# Fitting a helical minibinder to a Brevibacillus peptidase

The surface covered by the binder ran across the target's strands and neighbouring helices, mixing aromatic and aliphatic side chains with polar groups and accessible backbone. The target was a peptidase S9 prolyl oligopeptidase catalytic domain-containing protein from Brevibacillus.

Target sequence: MEFLKTSGVNVEDKILMNGFSASGKFVTRFTLMHPEMVQAVAAGGVNAILTLPLESLDGERIRYPVGVSDLANLTGKVFDFPQYARVPHFVFMGSLDINDQVQIKYAPETFDIQDIELIYNLIGEKMMPDRWMKTQIIFSQLGCNRVSFKTYEGVDHRYVSEIIDDLINFFTANTQYE

The starting design, a 72-residue minibinder, met this surface mainly with its second and third helices.

Starting sequence: MSEEEKEELKEFAEAADKYLENKSYEELLEEFIELMESSPIIFDDDDEYDDIKIMIFVILNHLLLKYILKQR

Structure prediction before any mutation:
Amino acid sequence: MEFLKTSGVNVEDKILMNGFSASGKFVTRFTLMHPEMVQAVAAGGVNAILTLPLESLDGERIRYPVGVSDLANLTGKVFDFPQYARVPHFVFMGSLDINDQVQIKYAPETFDIQDIELIYNLIGEKMMPDRWMKTQIIFSQLGCNRVSFKTYEGVDHRYVSEIIDDLINFFTANTQYE
Amino acid sequence: MSEEEKEELKEFAEAADKYLENKSYEELLEEFIELMESSPIIFDDDDEYDDIKIMIFVILNHLLLKYILKQR
């Protein structure tokens, strides 16, 4: 938002974002770091993990990009869970989506080994269905009722028309006009 | 980012806003889907990450959604 406001993008005080795959990872992490800047965010086919708005899970401290325990050191500001929890999220995944960046083959270049072990042990080894289902349970237990999840049965790693319709409906329902 | 880069982003944002405001709903959806399908490349290491590409993605993301919603 700092660059958006200084770059002359004159929008309301908040932005809309949608991401898919790696950009889905980006938009959800951006929202976690700058929740005051985001009106609503959607993300699909997130091909790693959805960063958890938690400092610890099951007795284990979780650092970024798994959680937020060290986020203040990385960003220079304290994680604002109440503001984050007010941001509508629509998170979606195809039931047949197997595009996963948290695999041993690719992991040494994208994640610390310790982070991979935490992801496997706390969230799950397989993106679908394990981490997808566990993540939904965690967000439900946190009371994040502005975060919604949808699985598209029979869909792999791609958009289909039903997803596009749902995205537009989501943003329509969560956008204030000017 | 340098002041020159910020000015380039401002010029880009103004041009993109003008370009998109006159597009049809179908054209906006096509551009939006194309942005989303190309976005994983923006976040790969084959072209070094830079703040400009990321900000362009954020700007287009927001502007496309804004105009899609206004025409719906």
């Amino acid at each position: 938002m700092e660059f958006l406001k200084t770059s002359g993008v004159n929008v309301e005080d908040k932005i809309l974002m949608n991401g898919f795959s790696a950009s889905g990872k980006f938009v959800t992490r951006f929202t976690l770091m700058h929740p005051e800047m985001v009106q609503a965010v959607a993300a699909g086919g997130v091909n790693a993990i959805l960063t958890l708005p938690l400092e610890s899970l099951d007795g284990e401290r979780i650092r970024y990009p798994v959680g937020v325990s060290d986020l203040a050191n990385l960003t220079g500001k304290v994680f604002d869970f109440p503001q984050y929890a007010r941001v509508p999220h629509f998170v979606f995944m195809g039931s047949l989506d197997i595009n996963d960046q948290v695999q041993i083959k690719y992991a040494p270049e994208t994640f610390d080994i310790q982070d991979i072990e935490l992801i496997y042990n706390l969230i799950g080894e397989k993106m679908m269905p394990d981490r997808w289902m566990k993540t939904q349970i965690i967000f439900s237990q946190l009371g994040c009722n502005r975060v919604s999840f949808k699985t598209y049965e029979g869909v792999d790693h791609r958009y289909v028309s039903e997803i596009i319709d749902d995205l537009i409906n989501f943003f329509t329902a969560n956008t204030q006009y000017e | 980012m340098s002041e020159e880069e910020k000015e380039e982003l401002k010029e880009f944002a103004e041009a993109a806003d003008k370009y998109l405001e006159n597009k049809s709903y179908e054209e906006l959806l096509e551009e939006f889907i194309e942005l989303m399908e190309s976005s994983p490349i923006i976040f790969d290491d084959d072209d070094e990450y830079d703040d400009i590409k990321i900000m362009i993605f954020v700007i287009l993301n927001h502007l496309l959604l804004k105009y899609i919603l206004k025409q719906r």

Every structure and binding outcome described here came from computation, not from experiment. Each mutant was made from the running best and compared with it.

## Helix 3 and the surface around target Phe171

The binder's Leu65 to Thr, in helix 3, scored below the starting design. Leucine had rested against target Leu16, Met17 and Phe171, whereas threonine lost Met17 and formed a hydrogen bond to target Asn18. The new bond apparently did not make up for a smaller nonpolar surface, and leucine stayed.

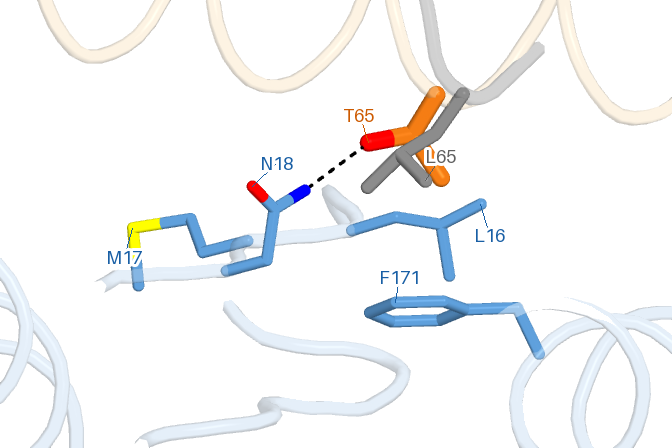
Binder Leu65 to Thr, with the old side chain in gray, the new one in orange, and target Leu16, Met17, Asn18 and Phe171 in blue. Each close-up shows one of several predicted models, with close polar atoms joined by dashes; the description keeps to bonds found in a majority of the models.

A mutant combining Lys10 to Ser in helix 1 with Leu69 to Ile in helix 3 was predicted to bind more tightly. Lysine had made no lasting contact, while serine grazed target Phe3 and Thr6. Isoleucine kept leucine's contacts with target Phe171 and Thr172 but lost Thr175. These small differences did not explain the gain, and neither replacement could be credited alone. Both were carried into the new running best.

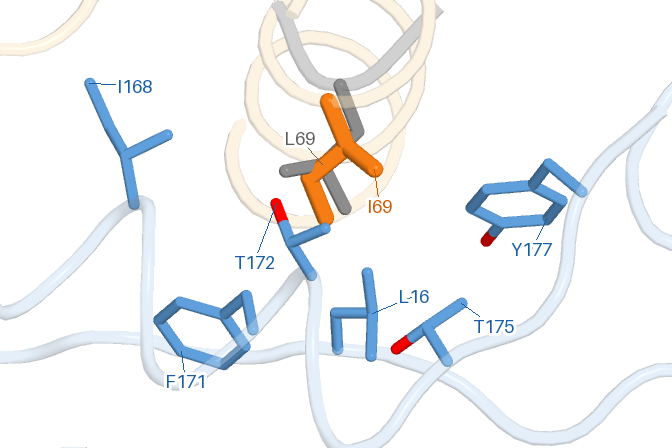
Binder Leu69 to Ile beside target Phe171, Thr172, Thr175 and Tyr177.

## The nonpolar patches at target Phe26, Tyr159 and Phe3

For Val58 to Ala, in helix 3, the predicted effect was strongly negative. Valine had leaned on target Phe26, but alanine held no consistent contact. Removing two methyl groups probably left a gap beside the aromatic ring.

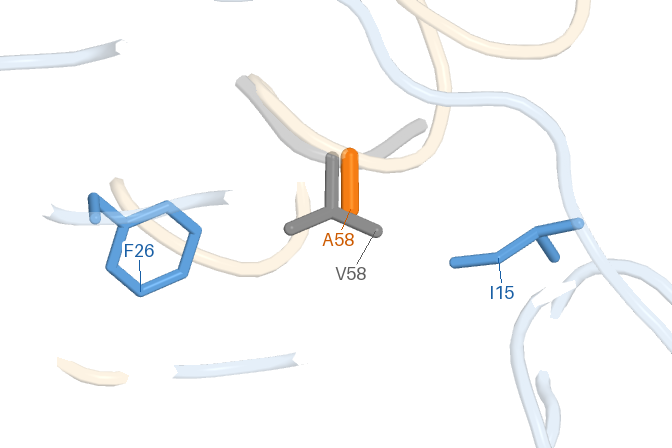
Binder Val58 to Ala with target Ile15 and Phe26.

Met36 to Leu, in helix 2, scored below the running best. Methionine had stretched across target Asn18, Gly19 and Tyr159, of which leucine retained only Tyr159. A long, flexible side chain seemed to follow this surface better than a shorter, branched one.

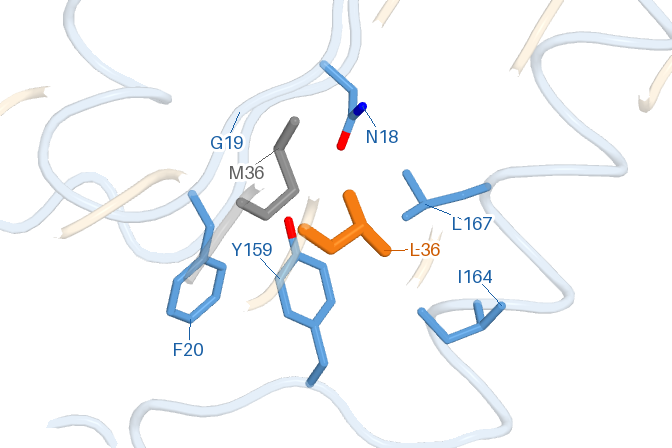
Binder Met36 to Leu near target Asn18, Gly19 and Tyr159.

With Ile54 to Phe in helix 3, the binder was predicted to bind more weakly. Both side chains met target Phe26, but the neighbouring binder Met55 lost its contact with target Phe3. The bulkier ring may have disturbed nearby packing without finding a new partner.

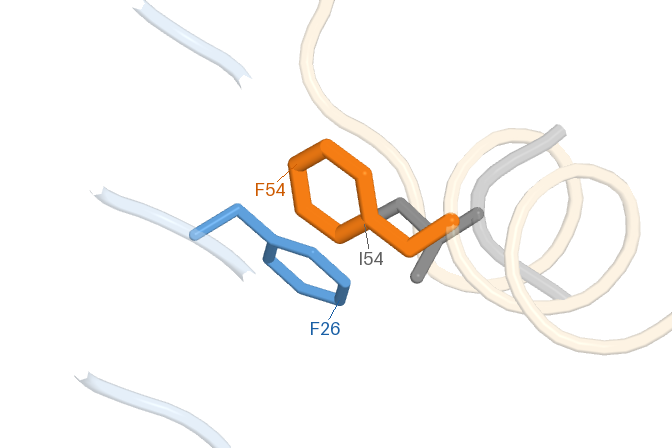
Binder Ile54 to Phe next to target Phe26.

Ser10 to Ile in helix 1, together with Ser38 to Lys in helix 2, scored about level with the running best. Where serine had only brushed the surface, Ile10 settled against target Phe3, Leu4, Ser7 and Val9. Binder position 38 had no regular partner in either form. The added packing brought no net benefit in this pairing, and neither replacement was kept.

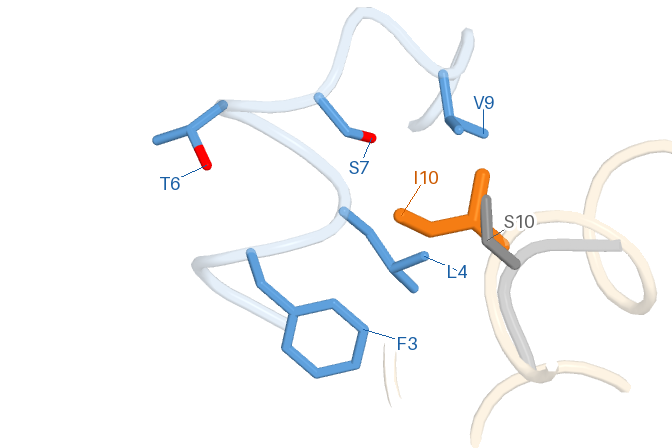
Binder Ser10 to Ile among target Phe3, Leu4, Thr6, Ser7 and Val9.

## The target strand at Leu16 to Asn18 and its flanks

Leu65 to Ile had an essentially neutral predicted effect and was not adopted. Like leucine, isoleucine reached target Leu16, Met17 and Phe171. Since it shares threonine's branching near the backbone, the comparison suggested that size and hydrophobicity mattered more here than branching.

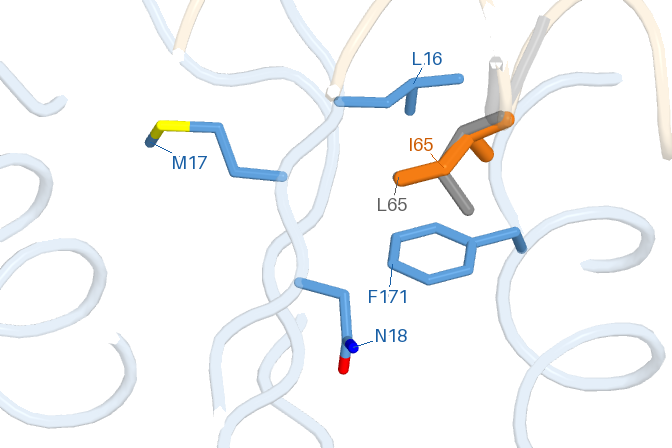
Binder Leu65 to Ile against target Leu16, Met17, Asn18 and Phe171.

The mutant carrying Phe43 to Ile in helix 2 and Leu65 to Ser scored far below the running best. Phenylalanine had covered target Ala22, Ser23 and Phe26, and leucine had bridged the target's strand and Phe171. The mutant could not be placed reliably, so its contacts were unknown. Small, polar serine was a plausible cause, but the two replacements were not separated.

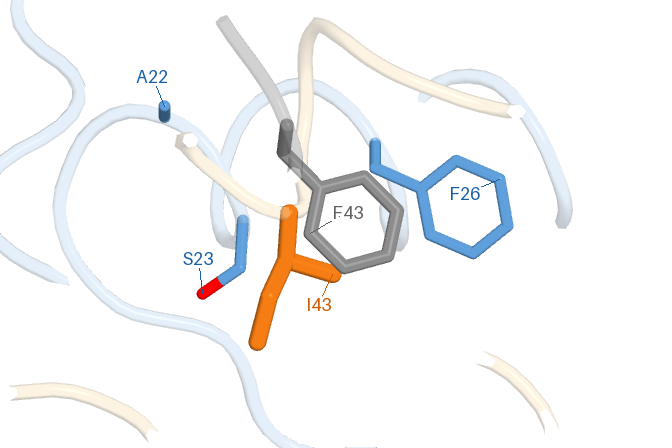
Binder Phe43 to Ile, with the mutant laid onto the earlier design's pose, beside target Ala22, Ser23 and Phe26.

Pairing Ser10 to Tyr with Asn61 to Asp, in helix 3, gave a large negative predicted effect. Asparagine had lain against target Met17 and Asn18 and hydrogen-bonded to the latter's backbone. In a shifted pose, aspartate instead met target Phe26 and formed a salt bridge with Arg29, while the new tyrosine skimmed target Tyr106. Aspartate lacks asparagine's hydrogen-bond donor, which may have loosened the hold on the strand, although the tyrosine could also have contributed.

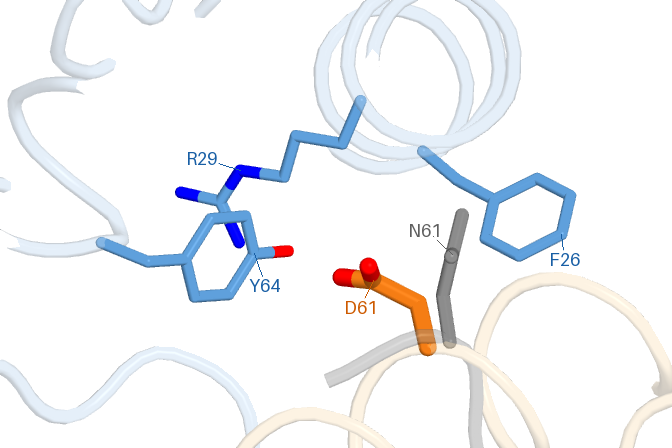
Binder Asn61 to Asp, with the old binder laid onto the new pose, near target Phe26, Arg29 and Tyr64.

Met55 to Leu, in helix 3, left predicted binding about unchanged. Either side chain contacted target Phe3, so a similarly sized nonpolar residue appeared sufficient. The running best kept methionine.

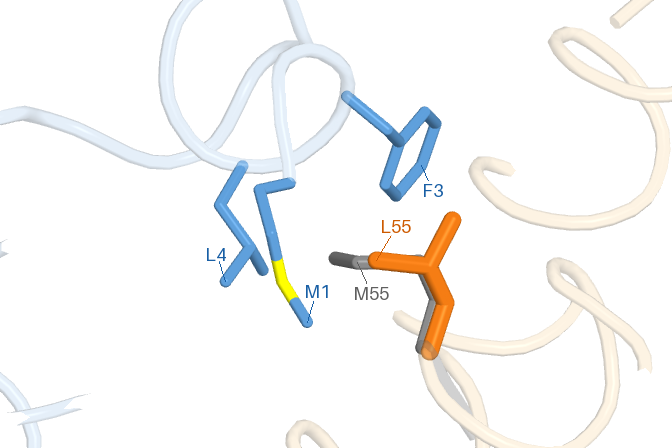
Binder Met55 to Leu with target Met1, Phe3 and Leu4.

When Met55 to Trp came with Asn61 to Phe, the mutant was predicted to bind much more weakly. Tryptophan kept target Phe3 and added Met1, Phe26 and Phe30. Phenylalanine spread over target Leu16, Met17, Asn18 and Phe171, but the backbone hydrogen bond disappeared and the binder moved. The lost bond or the bulk of either ring might have outweighed the extra packing.

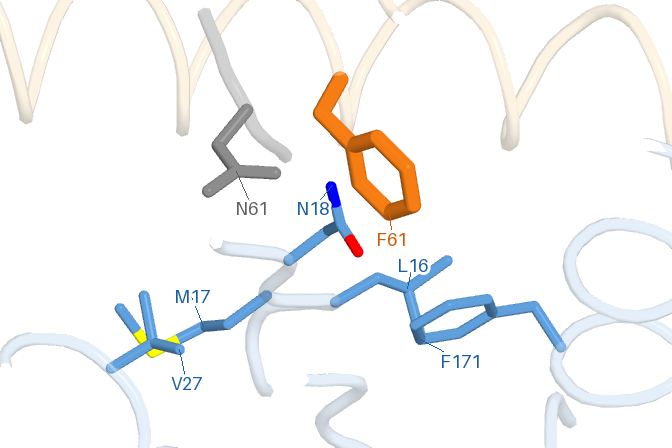
Binder Asn61 to Phe over target Leu16, Met17, Asn18 and Phe171.

Leu65 to Thr, now made in the design carrying Ser10 and Ile69, scored far below the running best. Leucine had again contacted target Leu16, Met17 and Phe171, but this time the threonine mutant had no dependable arrangement on the target. The larger penalty suggested that a replacement's cost depended on the rest of the binder.

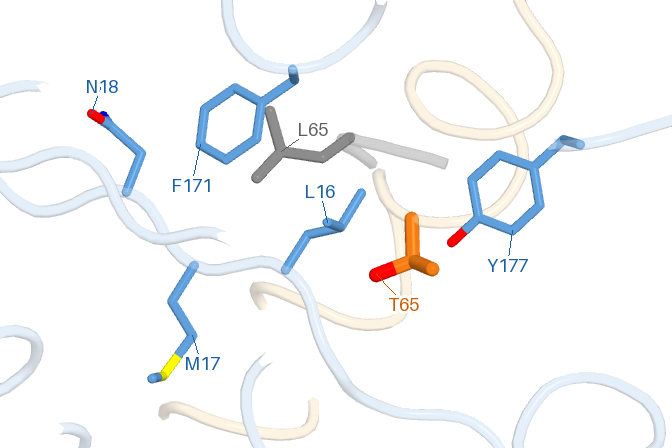
Binder Leu65 to Thr, with the mutant laid onto the earlier design's pose, beside target Leu16, Met17, Asn18 and Phe171.

## Helix 2 and the adjoining loop

For Phe43 to Asp, the predicted effect was positive. Phenylalanine's packing against target Ala22, Ser23 and Phe26 gave way to glancing contacts with Ser21, Asn99 and His157. The binder shifted, so that its Phe32 and Met36 left target Asn18 for Ile164, with Phe32 also reaching target Ile168. The benefit may have come from this better match of nonpolar surfaces more than from aspartate's own contacts. This mutant became the running best.

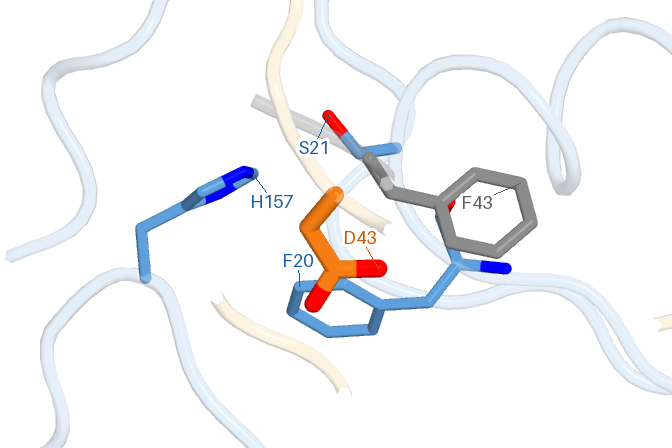
Binder Phe43 to Asp, with the old binder laid onto the new pose, near target Phe20, Ser21 and His157.

Met36 to Gln, combined with Asp47 to Gly in the loop, scored below the new running best. Methionine had contacted target Tyr159 and Ile164; glutamine kept Tyr159 but hydrogen-bonded to target Asn18. Glycine lost aspartate's faint contact with target Glu109 and Thr110. The pose changed, taking binder Phe32 from target Ile164 and Ile168 back to Asn18. Either the polar amide or a more flexible loop could have undone the nonpolar packing.

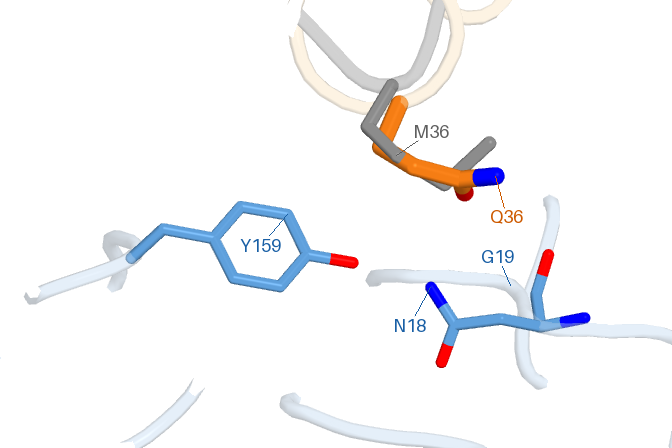
Binder Met36 to Gln, with the old binder laid onto the new pose, beside target Asn18, Gly19 and Tyr159.

## The contact face of helix 3

The mutant with Asp47 to Lys and Val58 to Glu was predicted to bind more weakly. Lysine turned a marginal contact with target Glu109 into a salt bridge. Glutamate gave up valine's contacts with target Leu4 and Phe26, instead touching Met17 and hydrogen-bonding to the Asn18 backbone. Putting a charge in a nonpolar site probably cost more than the polar contacts returned, though neither replacement was tested alone.

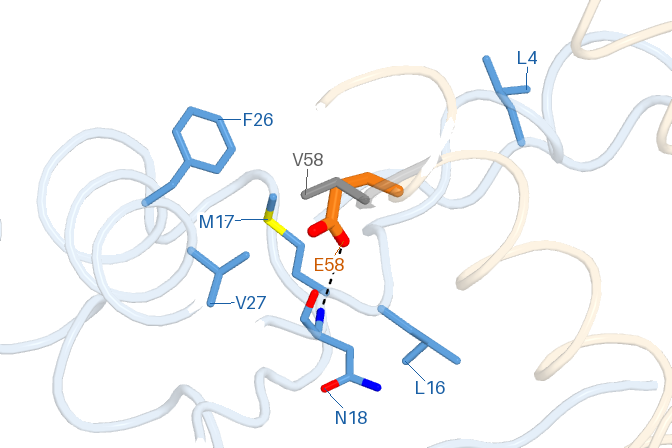
Binder Val58 to Glu among target Leu4, Met17, Asn18 and Phe26.

Leu65 to Val had a strongly negative predicted effect. Valine still touched target Leu16 and Phe171, as leucine had, so the local partners did not explain the drop. However, the binder moved, and its Phe32 and Met36 both lost target Ile164. A shorter side chain may have kept its partners only at the expense of helix 2's fit.

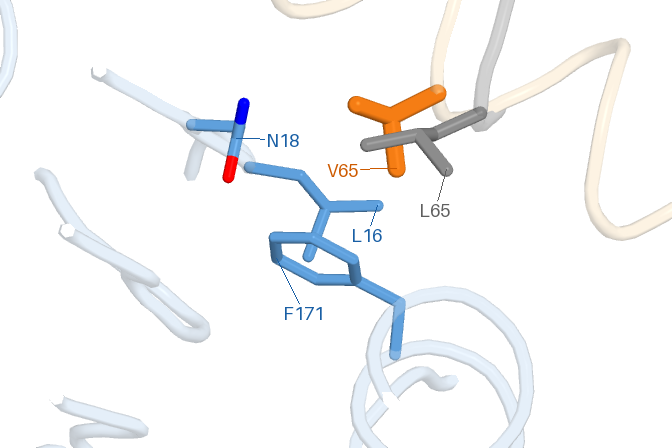
Binder Leu65 to Val against target Leu16, Asn18 and Phe171.

Lys6 to Ile in helix 1, together with Met55 to Leu, scored on a par with the running best. Binder position 6 only grazed target Phe3 before and after. Leucine kept methionine's contacts with target Leu4 and Phe26 but lost Phe3, again suggesting some tolerance at this position. Neither replacement was carried forward.

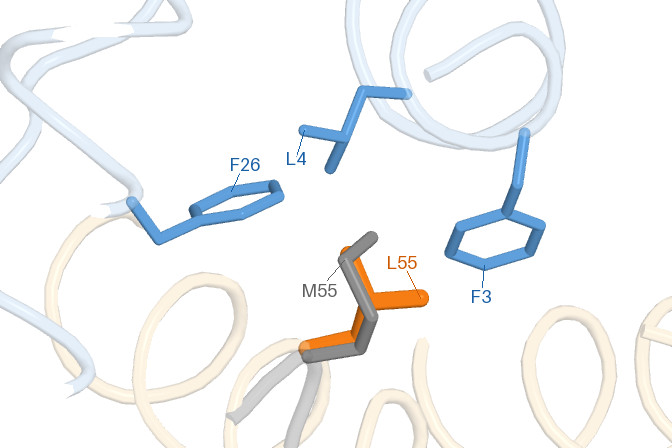
Binder Met55 to Leu beside target Phe3, Leu4 and Phe26.

## The interface as a whole

The best design carried Lys10 to Ser, Phe43 to Asp and Leu69 to Ile. It scored far above the starting design, and its interface was predicted with confidence.

Final sequence: MSEEEKEELSEFAEAADKYLENKSYEELLEEFIELMESSPIIDDDDDEYDDIKIMIFVILNHLLLKYIIKQR

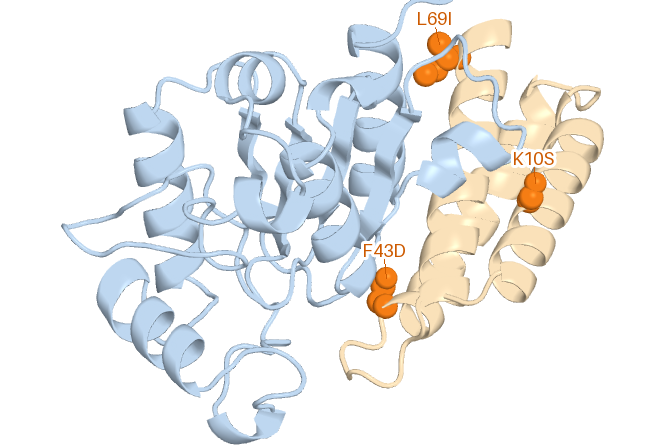
The whole final complex, with the target in pale blue, the binder in pale orange, and side chains that differ from the start as orange spheres.

The predictions favored a largely aliphatic face on binder helix 3. Position 65 needed leucine or isoleucine against target Leu16 and Phe171, while Val58 and Ile54 suited target Phe26, and position 55 accepted methionine or leucine. Among these sat binder Asn61, hydrogen-bonded to target Asn18, and binder His62, never varied, bonded to the backbone of target Leu16. On helix 2, the favored arrangement had aspartate at position 43, with nonpolar Phe32 and Met36 covering target Tyr159, Ile164 and Ile168.

The predictions argued against smaller or polar residues at binder position 65, alanine at 58, phenylalanine at 54 and leucine at 36. With less certainty, because the replacements came in pairs, they also disfavored a charge at 58, glutamine at 36 and the loss of Asn61. New salt bridges and broader aromatic contacts did not rescue mutants that gave up the existing fit.